# Substitutions in a minibinder against an RlpA-like protein

The target was an RlpA-like protein containing a double-psi beta-barrel domain.

Target sequence: MNVLATSFADPADVAAFKRCKAKGKSDMACFKVGDNGIGKWGHNTAQEHTPMCALPRDVWKKAGKKGGDKVRVWRDNRSVVGILGDTMPLTANIKNGAGIDLNPAFAKALGFKPPFLTPVNWEWYTDVN

Starting binder sequence: MTDEEVAAIYEKIIEMHKAGKSIQELDDFLLNSPFGKENPGKSPQELWQLVAERLAGVLFPNQ

The two are predicted to dock like this:
Amino acid sequence: MNVLATSFADPADVAAFKRCKAKGKSDMACFKVGDNGIGKWGHNTAQEHTPMCALPRDVWKKAGKKGGDKVRVWRDNRSVVGILGDTMPLTANIKNGAGIDLNPAFAKALGFKPPFLTPVNWEWYTDVN
Amino acid sequence: MTDEEVAAIYEKIIEMHKAGKSIQELDDFLLNSPFGKENPGKSPQELWQLVAERLAGVLFPNQ
Repeated sequence: MNVLATSFADPADVAAFKRCKAKGKSDMACFKVGDNGIGKWGHNTAQEHTPMCALPRDVWKKAGKKGGDKVRVWRDNRSVVGILGDTMPLTANIKNGAGIDLNPAFAKALGFKPPFLTPVNWEWYTDVN
Repeated sequence: MTDEEVAAIYEKIIEMHKAGKSIQELDDFLLNSPFGKENPGKSPQELWQLVAERLAGVLFPNQ
């Protein structure tokens, strides 16, 4: 799969969410300015050492995949395996053309520094024995 | 380049991606674009990051 990759659960967005919550505002209000770093299946997507991605809902549903399933992302001479940790909207509803969102650990392992919009390859990854 | 001109390059990139262009073809387009020519000596990934920095408010949708 050739898709445009962007970032999510970036430290600045997590910090903005925390500052908003510290003012006593609701989660709904604070999602307008940040990201709490918790994916659809409960993963901490902001943590520093497990590469995690988000994929469009139609993509992981058609593949019969869910949170925790492995995804390989590569371009150039770097290849990184991470897990599906969050969902994106249906592909038809994504306006910026992104096909995968990468958390900080995934981006770092690929040599990407947020912000980015970068073409990558990706595939569902199955462990080999 | 103006933000509008960089946005036009991004829209062309989306068009090319939807048409099935390879990563190499997208990298080459950006390198040879007016944006790439204004940023000589940058690798494709450095250019992708610079585009994202210029268009950050457009490219990073919130849920």

None of these binders was made or tested, so every structure and binding effect here is a prediction.

## Step 1: Q49N/E53P/F60H

Binder residues Q49, E53 and F60 rested against target K113, P115 and T6, respectively. The predicted verdict was an impaired binder.

N49 hydrogen-bonded to the backbone of target G111, but P53 only grazed target P115 and H60 had no lasting partner. Proline may have distorted helix 4.

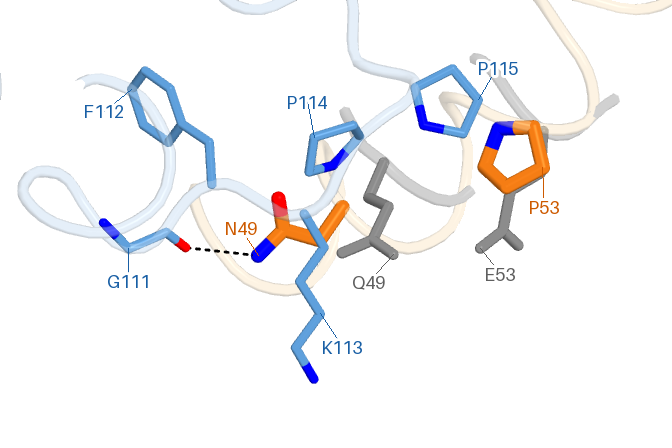
Q49N/E53P near target G111, K113 and P115, with old side chains gray, new ones orange and target residues blue. Dashes in these pictures mark polar contacts in a single prediction; the text follows the consensus of the predictions, so the two can differ.

## Step 2: Q49W/A52F/L59Q

Binder Q49 touched target K113, A52 lay against target P115 and F116, and L59 met target N96 and L117. Taking on these substitutions brought a large predicted loss of binding.

No reliable bound arrangement emerged. The added aromatic rings may have crowded the interface.

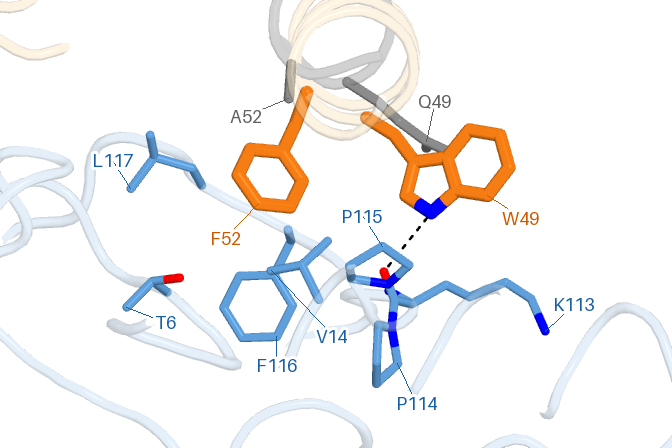
Q49W/A52F beside target K113, P115 and F116.

## Step 3: I23F/D27Y/Q45E

Binder I23 nestled against target R75, P119 and V120, D27 formed a salt bridge with that arginine, and Q45 contacted target F112 and T118. For modelled binding, the combination was strongly detrimental.

The binder could not be placed with confidence. Tyrosine cannot preserve the salt bridge, which is one possible cause.

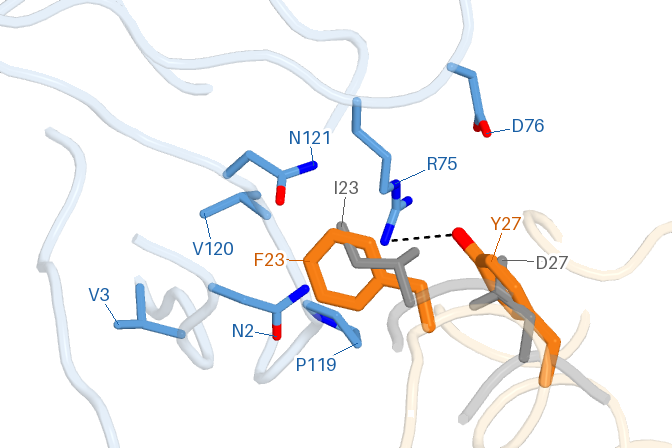
I23F/D27Y near target R75, P119 and V120.

## Step 4: V6I/I23E

Binder V6 had no stable partner, while I23 covered target R75, P119 and V120. The pair greatly weakened predicted binding.

The complex was too uncertain to interpret, though burying a charge against proline and valine is probably costly.

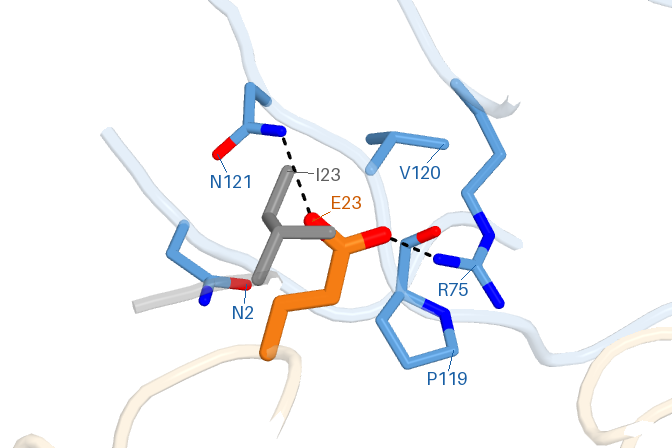
I23E beside target R75, P119 and V120.

## Step 5: H17A/Q45K/Q49H

Binder H17 lay along target N2, V3 and L4, hydrogen-bonding to the N2 backbone. Q45 met target F112 and T118, and Q49 touched target K113. Binding was predicted to improve greatly, and this variant became the parent sequence.

H49 hydrogen-bonded to the backbones of target K113 and P115, while K45 stayed against target F112. Binder A17 and I13 touched target L4, and I14 reached target G97. The new hydrogen bonds and a closer fit of helix 1 may both have helped.

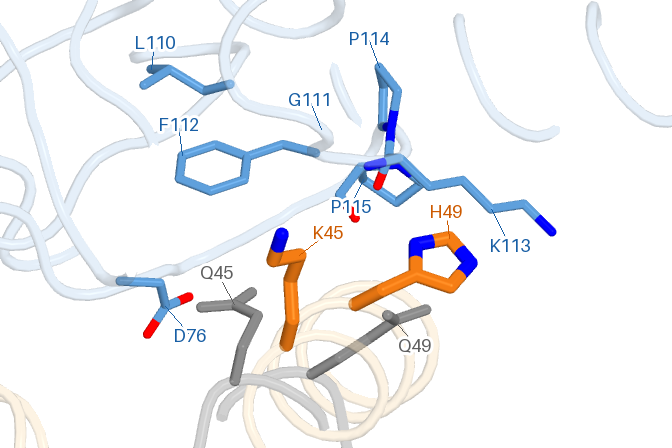
Q45K/Q49H near target F112, K113 and P115.

## Step 6: K45M/W48Y/E53M

Binder K45 touched target F112 near the like-charged target R78, W48 spanned target L117, T118 and P119, and E53 met target P115. Predicted affinity was lower than the parent's.

Y48 and M53 kept those partners, and M45 added target R75 and T118. The contacts do not explain the decline.

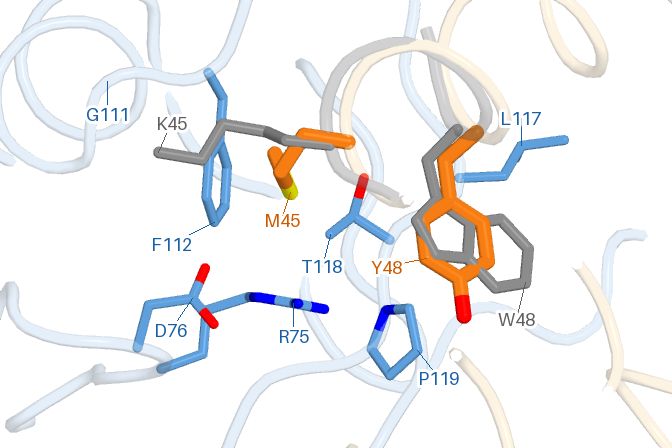
K45M/W48Y near target F112, T118 and P119.

## Step 7: A17L/K45I/E53Q

Binder A17, K45 and E53 sat against target L4, F112 and P115, respectively. The computed verdict was a poorer binder.

L17 added target N2 and V3, and I45 added target R75, but Q53 scarcely reached target P115. Binder I14 lost target G97, so leucine may have nudged helix 1 away.

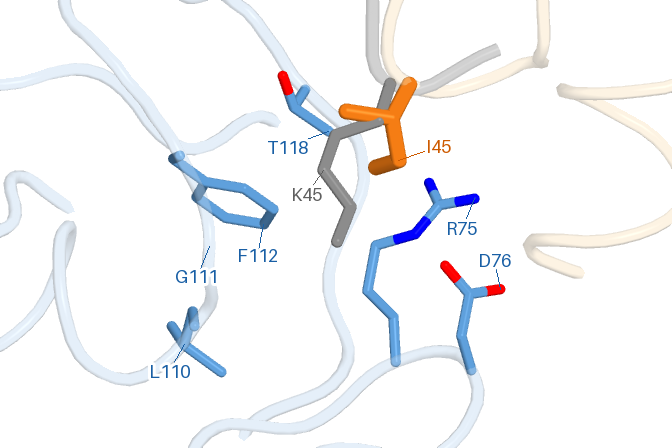
K45I beside target R75 and F112.

## Step 8: K21E/D27K/K45E

Binder K21 hydrogen-bonded through its backbone to target N2, D27 paired with target R75, and K45 touched target F112. Reversing all three charges produced a severe loss of predicted binding.

No dependable complex emerged. Repulsion between binder K27 and target R75 is a plausible contributor.

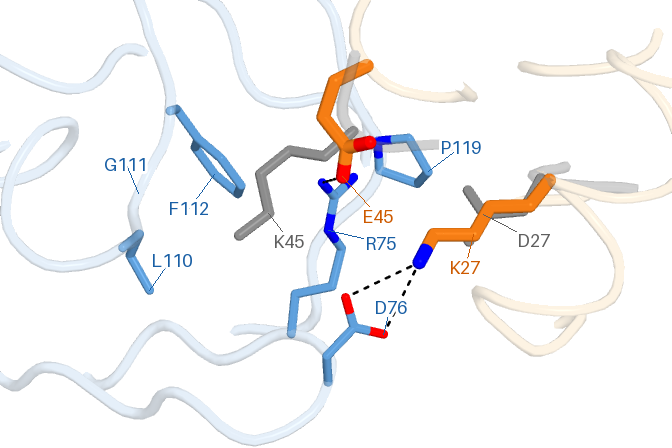
D27K/K45E near target R75, D76 and F112.

## Step 9: I14H/I23V/Q63I

Binder I14 touched target N96 and G97, I23 covered target R75, P119 and V120, and Q63 brushed target R19. The set was detrimental to predicted binding.

H14 retained only target G97, V23 kept its partners, and I63 met target A15. Less hydrophobic bulk at positions 14 and 23 may have loosened the fit.

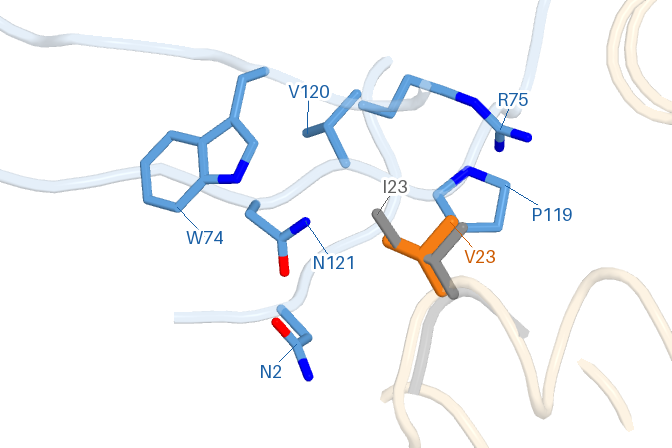
I23V beside target R75, P119 and V120.

## Step 10: Y10W/A52L

Binder Y10 leaned on target N96 and L117, and A52 on target P115 and F116. Enlarging both sharply weakened modelled binding.

Those contacts survived, and L52 added target L117. Crowding is possible, but the contacts offer no clear explanation.

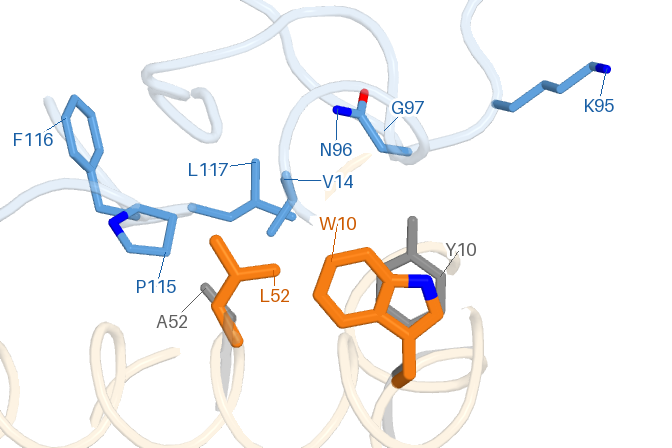
Y10W/A52L near target N96, P115, F116 and L117.

## Step 11: Y10F/A52K/A56R

Binder Y10 again started against target N96 and L117, A52 against target P115 and F116, and A56 against target V14. Binding was expected to deteriorate.

The binder shifted. F10 traded target N96 for L4, K52 added target L117, and R56 had no stable contact. Hydrogen bonds to target N2 and K113 disappeared, perhaps because long side chains did not fit where the alanines had been.

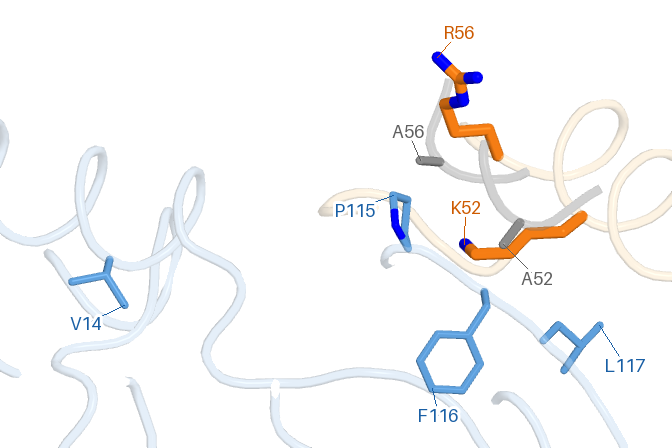
A52K/A56R near target V14, P115 and F116.

## Step 12: D27E/A56S/F60E

Binder D27 paired with target R75, while A56 and F60 touched target V14 and P11, respectively. Computed affinity fell far below the parent's.

E27 preserved the salt bridge, but S56 lost its partner and E60 only skimmed target N96. Giving up nonpolar contacts may account for the drop.

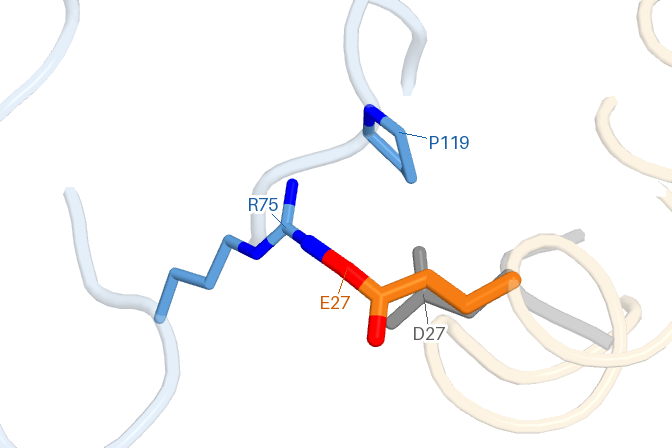
D27E beside target R75 and P119.

## Step 13: W48F/H49W/E53D

Binder W48 spanned target L117 to P119, H49 engaged target K113 and P115, and E53 also touched that proline. The predicted verdict was a badly impaired binder.

F48 lost target L117. W49 kept the backbone hydrogen bonds but no longer packed against target P115, which D53 hardly reached. Poorer coverage of the proline may have mattered.

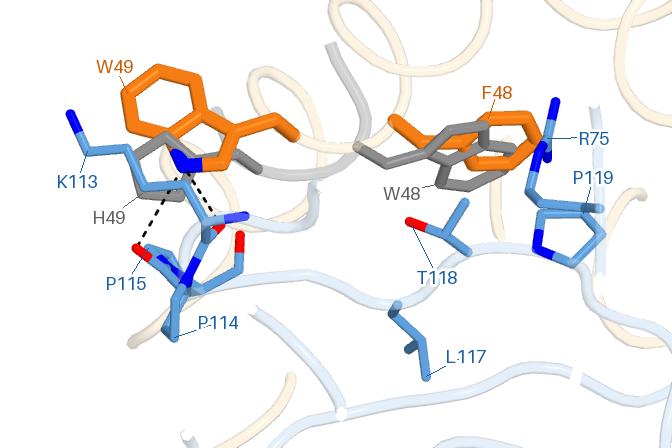
W48F/H49W near target K113, P115 and L117.

## Step 14: K21D/I23T/N62S

Binder K21 bonded through its backbone to target N2, I23 covered target R75, P119 and V120, and N62 had no lasting partner. Adopting these substitutions meant a predicted loss of binding.

D21 kept the bond and S62 stayed unengaged, but T23 lost target R75. Threonine was possibly too small and polar for this patch.

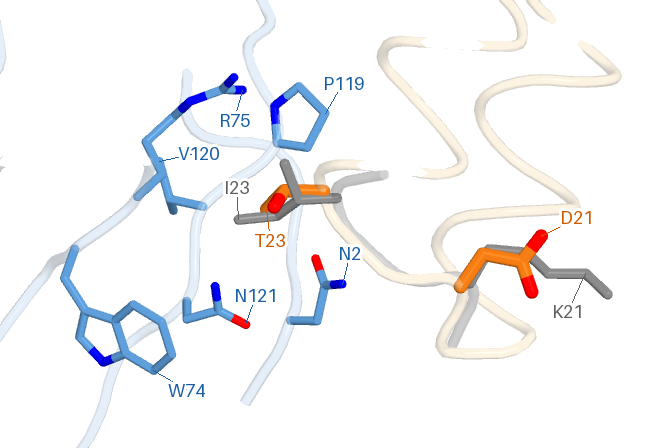
K21D/I23T near target N2, R75 and P119.

## Step 15: Y10R/W48H/E53K

Binder Y10 touched target N96 and L117, W48 spanned target L117 to P119, and E53 met target P115. The combination was beneficial for predicted binding and joined the parent sequence.

R10 kept target L117, H48 kept target T118 and P119, and K53 kept target P115. Binder I14 gained target L4 and L117, suggesting that removing large rings let helix 1 settle closer, although no substitution was tried alone.

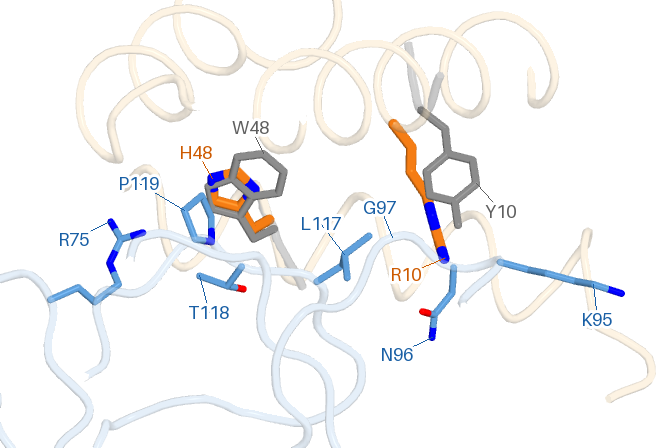
Y10R/W48H near target N96, L117 and P119.

## Step 16: V51R/G57P

Neither V51 nor G57, both in binder helix 4, contacted the target consistently. The pair strengthened predicted binding and was carried forward.

R51 hydrogen-bonded to the backbone of target L117, while binder R10 lost contact with that leucine and P57 found no partner. Arginine's reach likely helped, though an effect of proline on the helix cannot be excluded.

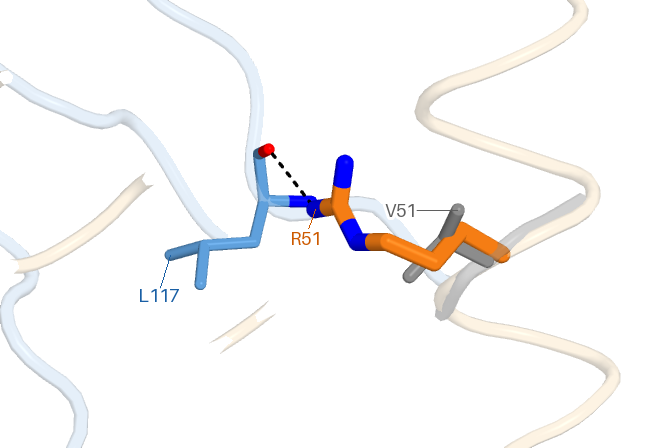
V51R beside target L117.

## Step 17: A17V/K21R

Binder A17 touched target L4, and the K21 backbone bonded to target N2. Binding was predicted to deteriorate.

R21 kept the bond and V17 added target V3, but binder I14 lost target L117. As with A17L, extra bulk may have held helix 1 away.

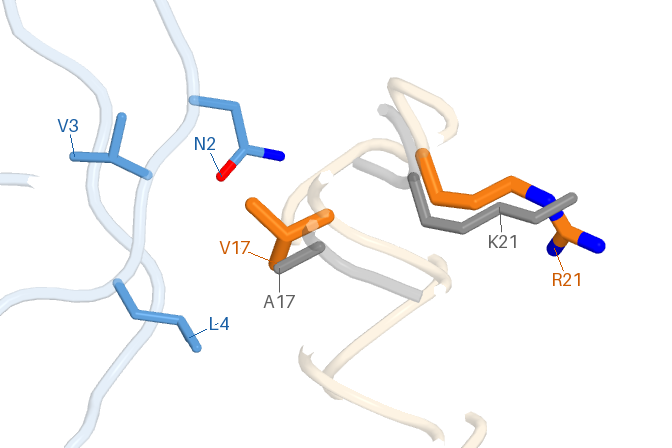
A17V/K21R near target N2, V3 and L4.

## The resulting binder

The best design came from step 16 and carried Y10R/H17A/Q45K/W48H/Q49H/V51R/E53K/G57P. Its predicted binding was far better than the starting binder's.

Final sequence: MTDEEVAAIREKIIEMAKAGKSIQELDDFLLNSPFGKENPGKSPKELHHLRAKRLAPVLFPNQ

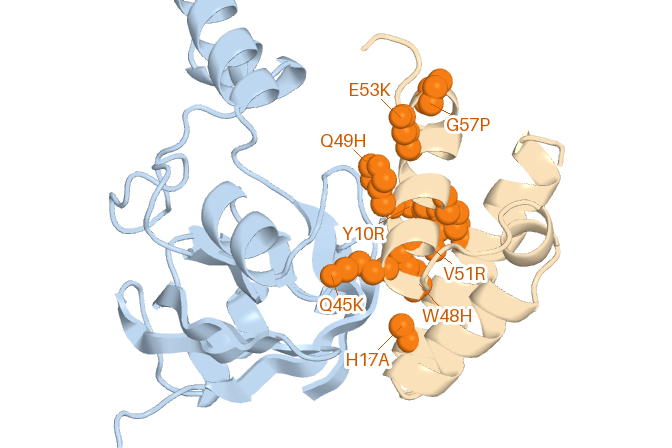
The final complex, with the target pale blue, the binder pale orange and substituted side chains as orange spheres.

## What this target wants

Substitutions always came in groups, so preferences at single positions are inferences. In binder helix 1, the predictions favored a small A17, with I13 and I14 covering target L4 and I14 also reaching target G97 and L117. In helix 2, they favored retaining aliphatic I23 and L26 over target P119, with acidic D27 facing target R75.

In helix 4, they favored side chains that hydrogen-bond to the target backbone: H49 to target K113 and P115, and R51 to target L117. Around these, binder K45, H48, a small A52 and K53 covered the target stretch from G111 to P119.

The predictions disfavored every variant that replaced binder I23 or D27, enlarged A17 or A52, or put polar residues at positions 56 or 60. Touching more target residues did not by itself mean better predicted binding.